The DUF424 domain-containing protein from Archaea poses a mixed chemical problem. The site lies mostly on beta strands, where aromatic and aliphatic side chains sit among polar ones and exposed backbone groups, so a binder has to cover greasy surface without stranding hydrogen-bonding partners.

Target sequence: MYLKIHKTGPQEVVALCDEELIGKTLEENKFQLKISERFYKGEELSEDKIINILKSMGNLNIVGDKSVELALKIGIISEEDIIKIKGVPHVQVISF

Starting nanobody (VHH): QVQLVETGGGLVQAGGSLRLSCATSGFSIRYYINGWYRQAPGKERELVASITADGSLKYADSVKGRFTISRDNAKNTISLEMNSLKPDDTAVYYCNISGAYPGQLQNWGQGTQVTVSS

Co-folded model of the target and the binder:
């Protein structure tokens, strides 16, 4: 799994992605999900480090079976927030 | 299976009202920017109204006071109530759902035609 932290002014977002998905563009029913290297290709971290970062951050952008399963397991996302495009799960969470 | 379906377009006389609806399925819309855009023949697509995940509203100047965007997260629907319609409002209206980060998730409906006769 790749993890990347993006900072835009006071806001931060964690991008978490399964490694094999990098560079793919998925399309289904006029939905398009672009899994760009610029946004998703971060560092390979241990699962424990990924869990610690995910629990500390309020804005999440997660794509892939492994990445979404991990986020579900630790209770930081809800199944109703998962969109599947060509069978690939994607979740966005925004903290207010 | 994810879907985005616009309804509610039609022919109406100037001064009339229409309500557009955008039904989504396959996921929750609560963390997305939800918007209505329009495109008249020979013109570029323009933002009409948007609502952010936190409920912040934005309207094009040409529709302020006449149009109202709303969102029902429980029904996964986005609505545009259009009052005091003018011939200049004639366009194809598109529902849009976008991720907070540009270019990551994009989805557009096929559009619904609104025609306002004088």
């Amino acid at each position: 799994m790749y993890l990347k932290i993006h900072k835009t002014g006071p806001q931060e977002v964690v991008a978490l992605c399964d490694e094999e998905l990098i560079g793919k563009t998925l399309e289904e029913n006029k939905f398009q999900l672009k899994i760009s290297e610029r946004f998703y290709k971060g560092e390979e971290l241990s699962e424990d480090k990924i869990i610690n970062i995910l629990k500390s951050m309020g804005n999440l952008n997660i794509v892939g079976d492994k990445s979404v399963e991990l986020a579900l397991k630790i209770g930081i996302i809800s199944e109703e927030d998962i969109i599947k495009i060509k069978g690939v799960p994607h979740v966005q969470v925004i903290s207010f | 299976q994810v879907q985005l379906v616009e309804t509610g377009g039609g022919l109406v006389q100037a001064g009339g009202s229409l309500r557009l609806s955008c039904a989504t399925s396959g996921f929750s819309i609560r963390y997305y920017i939800n918007g209505w855009y329009r495109q008249a023949p020979g013109k570029e697509r323009e933002l009409v109204a948007s609502i952010t995940a936190d409920g912040s509203l934005k309207y094009a100047d040409s529709v302020k006071g006449r149009f109202t965007i709303s969102r029902d997260n429980a029904k996964n629907t986005i609505s545009l109530e259009m009052n005091s319609l003018k011939p200049d409002d004639t366009a194809v209206y598109y529902c849009n759902i976008s991720g907070a980060y540009p270019g990551q998730l994009q989805n557009w409906g096929q559009g619904t035609q609104v025609t306002v006769s004088s």

All structures and binding effects here are computed, and however plausible, none has been measured. Residues are numbered sequentially along each chain, not by an antibody scheme. Mutations are always in the binder, and the starting nanobody is the first lead.

## Design 1: A100V

A100 in CDR3 hydrogen-bonds through its backbone to target Q92. With valine, predicted binding is essentially unchanged. The bond persists and the side chain reaches target Q92 and I94, apparently to little benefit, so alanine stays.

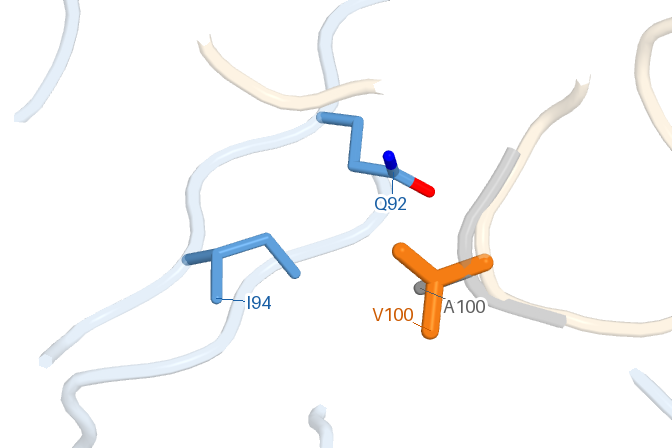
A100V beside target Q92 and I94, with the old side chain gray, the new one orange and target residues blue. Each close-up shows one of several predicted models, with close polar atoms joined by dashes; the text counts only contacts that most of the models share.

## Design 2: Y101F

Y101 in CDR3 rests against target F39. Removing its hydroxyl makes no appreciable difference to predicted binding. Phenylalanine keeps that contact and adds target V13, which suggests the hydroxyl is dispensable in this pose. The mutation is not kept.

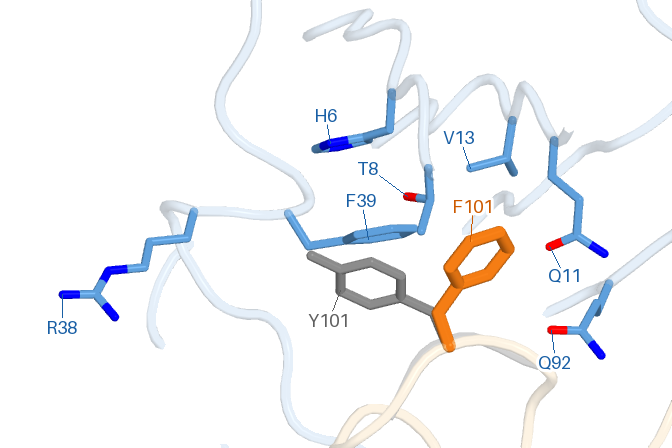
Y101F with nearby target residues, including V13 and F39.

## Design 3: F27N+Y31I

In CDR1, F27 lies against target F31 and I83, while Y31 covers target D81, Q92, V93 and I94 and bonds to Q92 through its backbone. The design is predicted to bind far more weakly and is dropped. No reliable pose emerges. Losing both rings probably strips away packing, though neither mutation can be blamed alone.

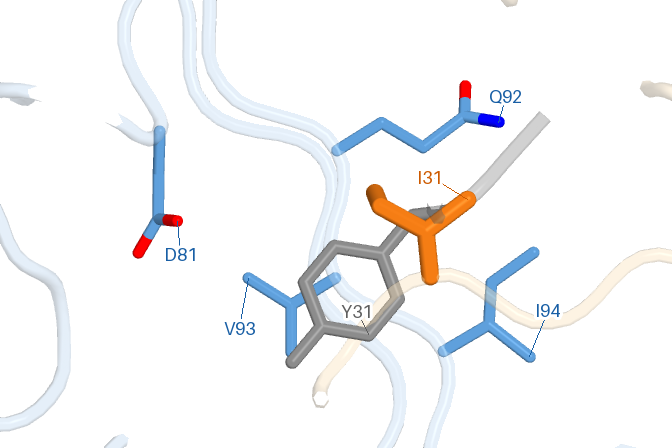
Y31I with target D81, Q92, V93 and I94.

## Design 4: Q106Y

Q106 in CDR3 pairs backbone to backbone with target Q32. The tyrosine variant is predicted to bind about as tightly as the current lead. The pairing survives and the ring finds no partner, as fits a position that works through its main chain. Glutamine stays.

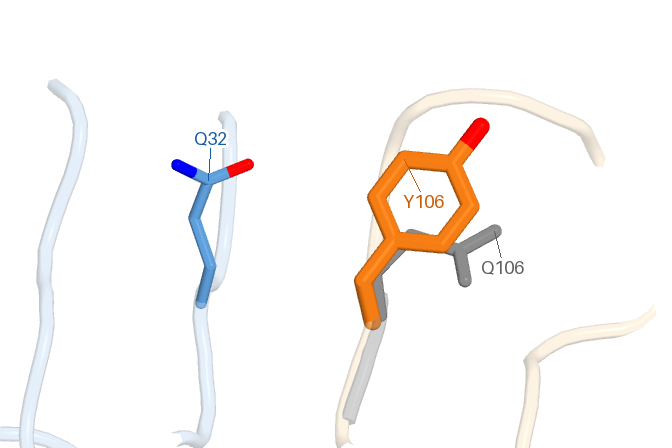
Q106Y next to target Q32.

## Design 5: G26Y+Y31H+L105F

G26 in CDR1 only grazes target I82 and I83, Y31 covers target D81 and Q92 through I94, and L105 in CDR3 touches target L33 and I83. This combination is predicted to bind more tightly and becomes the current lead.

Y26 lies on target F31 and I83 and hydrogen-bonds to the K84 backbone. H31 gives up target D81, keeps the other contacts and adds a hydrogen bond to the I94 backbone. F105 extends leucine's reach to target F31, I85 and H90. Elsewhere, binder Y32 and A53 gain target Q92 and I94 respectively, while binder V2 loses I83. Fuller hydrophobic coverage and new bonds to the target backbone probably both help, but the credit cannot be divided.

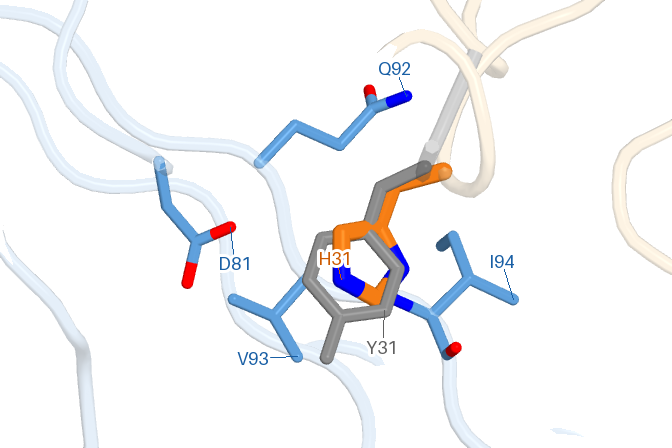
Y31H with target D81, Q92, V93 and I94.

## Design 6: H31Y+A100V

H31 bonds to the backbone of target I94, and both H31 and A100 use their own backbones to bond to target Q92. The pair is predicted to bind more weakly than the current lead and is set aside. Its pose is uncertain. Since A100V was neutral earlier, losing histidine is the likelier cause.

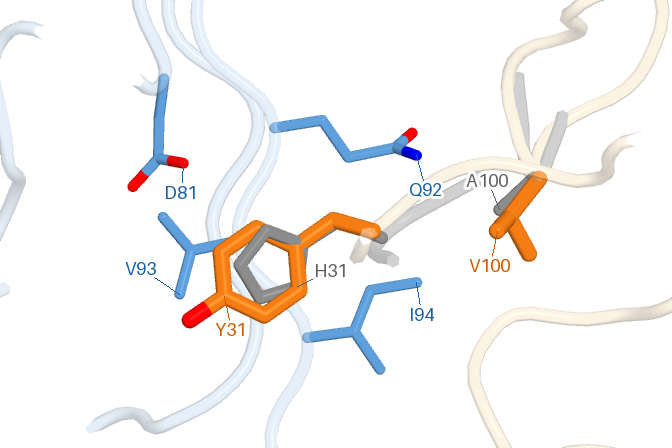
H31Y+A100V near target D81, Q92, V93 and I94.

## Design 7: H31Y+A100V+Y101F

The same mutations beside target Q92 are joined by one at Y101, which touches target F39. Again the nanobody is predicted to bind more weakly, and the current lead stands. Y31 regains target D81, V100 meets Q92 and I94, and F101 touches T8, V13 and F39. Histidine's bond to the I94 backbone is gone, however, and the added packing may not make up for it.

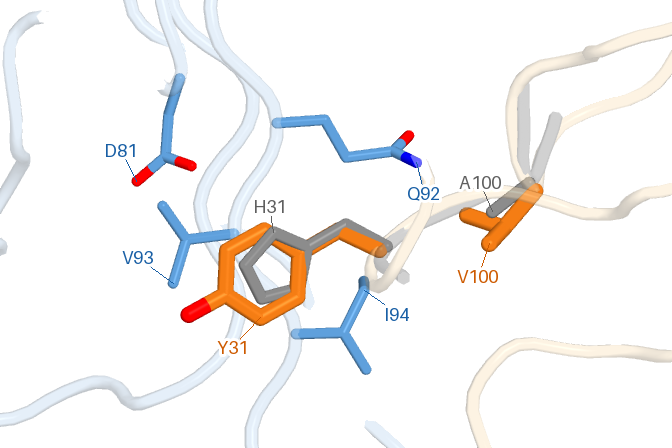
The H31Y and A100V mutations with target D81, Q92, V93 and I94.

## Design 8: H31I+Y32K+A100F

H31, its CDR1 neighbor Y32 and A100 all contact target Q92, with H31 also on V93 and I94 and Y32 on I83. Predicted binding is much weaker, and the design is discarded. It has no dependable pose. Isoleucine cannot make histidine's side-chain bond, lysine brings charge near hydrophobic surface, and phenylalanine may crowd the site; any of these could contribute.

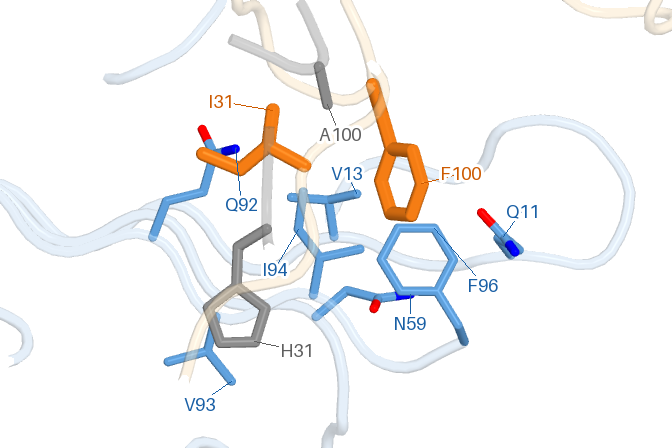
H31I and A100F among target residues including Q92, V93 and I94.

## Design 9: F105R

F105 nestles among target F31, L33, I83, I85 and H90. With arginine there, the nanobody is expected to bind far more weakly, so phenylalanine stays. The new contacts cannot be assigned, but a charged group probably pays heavily to shed water in this largely nonpolar patch.

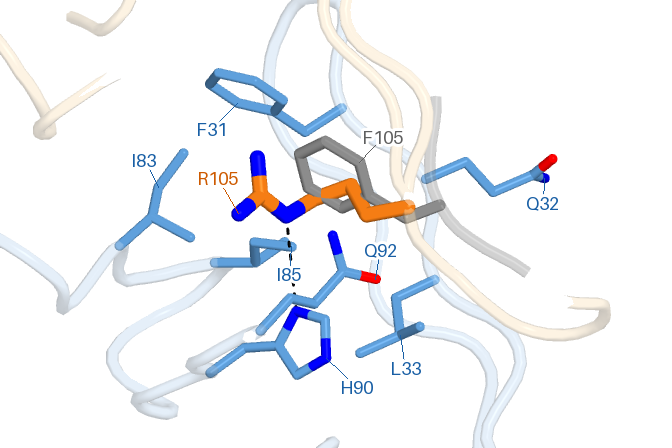
F105R with target residues including F31, L33, I83, I85 and H90.

## Design 10: D54F

D54 in CDR2 sits against target F96. This design is predicted to bind more weakly and is not kept. The ring touches target Q11 and I94 as well as F96, so the contacts do not explain the loss.

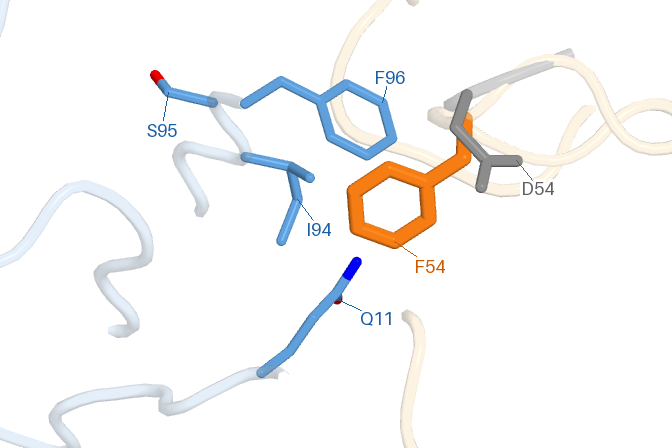
D54F with target Q11, I94, S95 and F96.

## Design 11: P102G+G103S

In CDR3, P102 has no stable partner and G103 only brushes target K34. The design is predicted to bind far more tightly and takes over as the current lead.

S103 now rests on target F39 and hydrogen-bonds to N61, while G102 skims R38 and F39. Binder Y101 leaves target F39 and gains Q11, and binder Q104 settles against K34. Replacing rigid proline with glycine may let the loop reshape and position the serine, although neither mutation is tested alone.

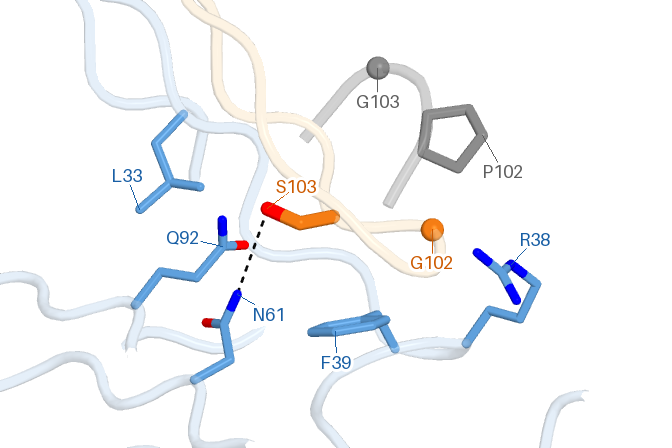
P102G+G103S, with the old binder overlaid on the new pose, near target residues including R38, F39 and N61.

## Design 12: H31V+Q106E+N107D

H31 lies along target Q92 through I94, Q106 pairs with target Q32, and N107 in CDR3 touches target F31 and bonds to the K30 backbone. Predicted binding weakens sharply, and none of the mutations is retained. With no trustworthy pose, the lost histidine bond and the new adjacent negative charges are both possible causes.

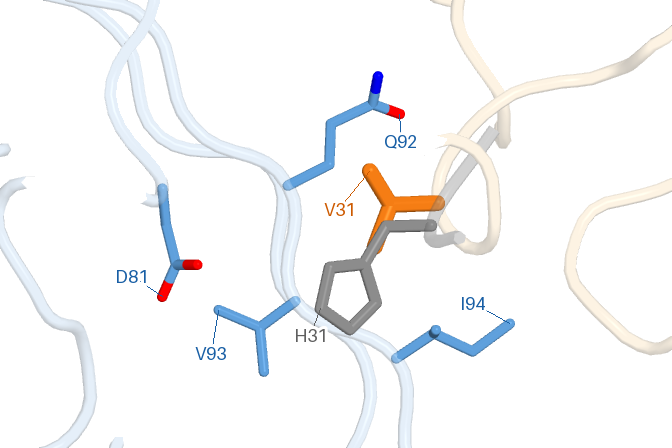
H31V with target D81, Q92, V93 and I94.

## Design 13: S103H

S103 touches target F39 and bonds to N61. The histidine variant is predicted to bind much more weakly, so serine remains. H103 makes no lasting contact with the target, which suggests that the space suits a small hydroxyl and cannot take a ring.

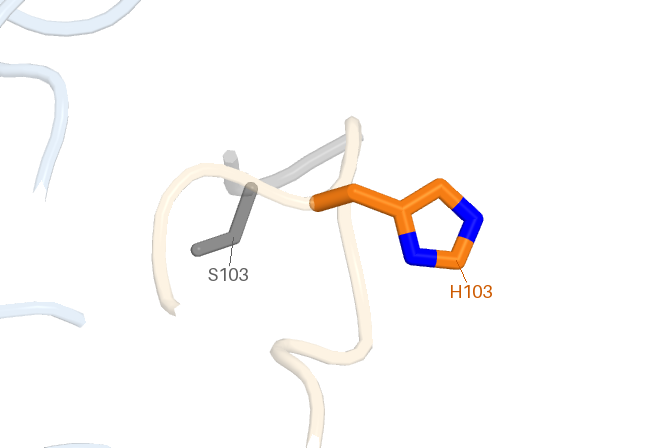
S103H, with the old binder overlaid on the new pose and no target residue near enough to draw.

## Design 14: S28H+F105S+Q106N

S28 in CDR1 lightly contacts target E80 and D81, F105 covers target F31, I83, I85 and H90, and Q106 pairs with target Q32. This set is predicted to bind far more weakly and is dropped. Its placement is unresolved. Losing the F105 ring is the likeliest cause, in keeping with F105R, but the other mutations may contribute.

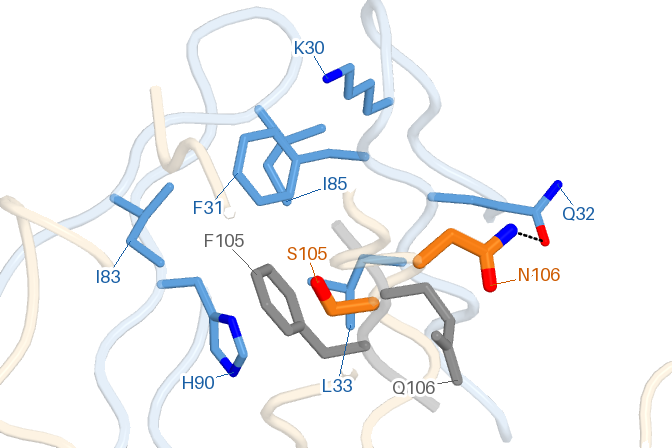
F105S and Q106N with target residues including F31, Q32, I83, I85 and H90.

## Design 15: F27Y

F27 leans on target F31 and I83. With a hydroxyl added, the nanobody is predicted to bind more tightly, making it the current lead. Tyrosine touches the same residues and shows no new hydrogen bond to the target, so the contacts leave the gain unexplained.

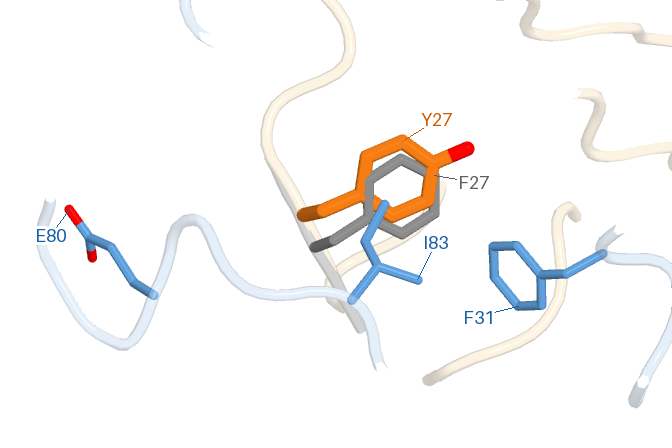
F27Y with target F31, E80 and I83.

## Design 16: G99A+Y101F

G99 in CDR3 grazes target Q92, and Y101 now lies across target T8, Q11, V13 and I94. The pair is predicted to bind more weakly and is not adopted. A99 only skims target N61 and Q92, F101 loses I94, and binder A100 loses its backbone bond to Q92. The added methyl may displace the loop, or the once dispensable hydroxyl may matter in its new surroundings.

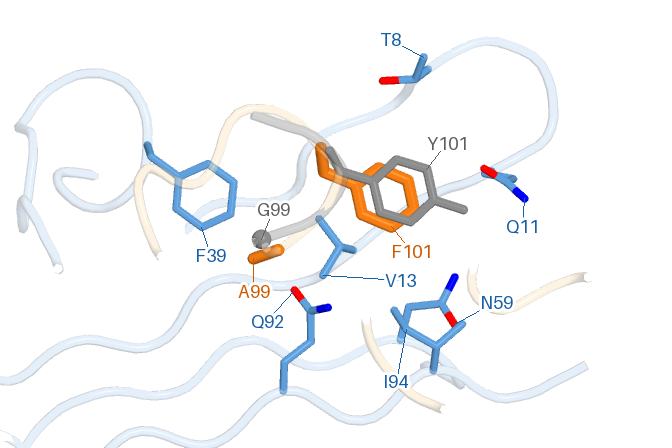
G99A+Y101F with target residues including T8, Q11, V13, Q92 and I94.

## What the predictions favor

The best design overall is design 15, carrying G26Y+F27Y+Y31H+P102G+G103S+L105F. It is predicted to bind far more tightly than the starting nanobody, with a confidently modelled interface.

Final sequence: QVQLVETGGGLVQAGGSLRLSCATSYYSIRHYINGWYRQAPGKERELVASITADGSLKYADSVKGRFTISRDNAKNTISLEMNSLKPDDTAVYYCNISGAYGSQFQNWGQGTQVTVSS

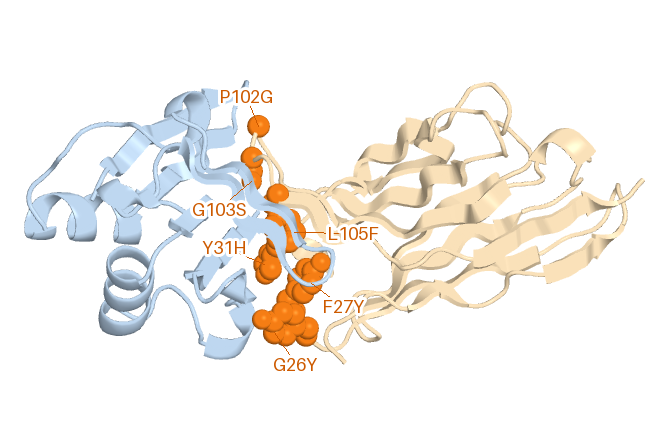
The final complex, with the target pale blue, the binder pale orange and side chains that differ from the start as orange spheres.

The predictions favor aromatic cover over target F31 and I83, supplied by binder Y26, Y27 and F105. They also favor well-placed polar side chains: histidine at binder position 31, bonding to the backbone of target I94, and a small serine at 103, preceded by glycine and reaching target N61. Binder Y101 covers the surface around target V13. The backbones of binder A100, Q104, Q106 and W108 bond to target Q92, K34, Q32 and K30 respectively, so their geometry is likely worth preserving.

The predictions argue against charged or small polar residues at binder position 105, bulk at 103 and phenylalanine at 54. Every design that replaces H31 is also predicted to bind more weakly, though always alongside other mutations. Extra hydrophobic contact alone, as at binder positions 54, 100 and 101, brings no predicted gain.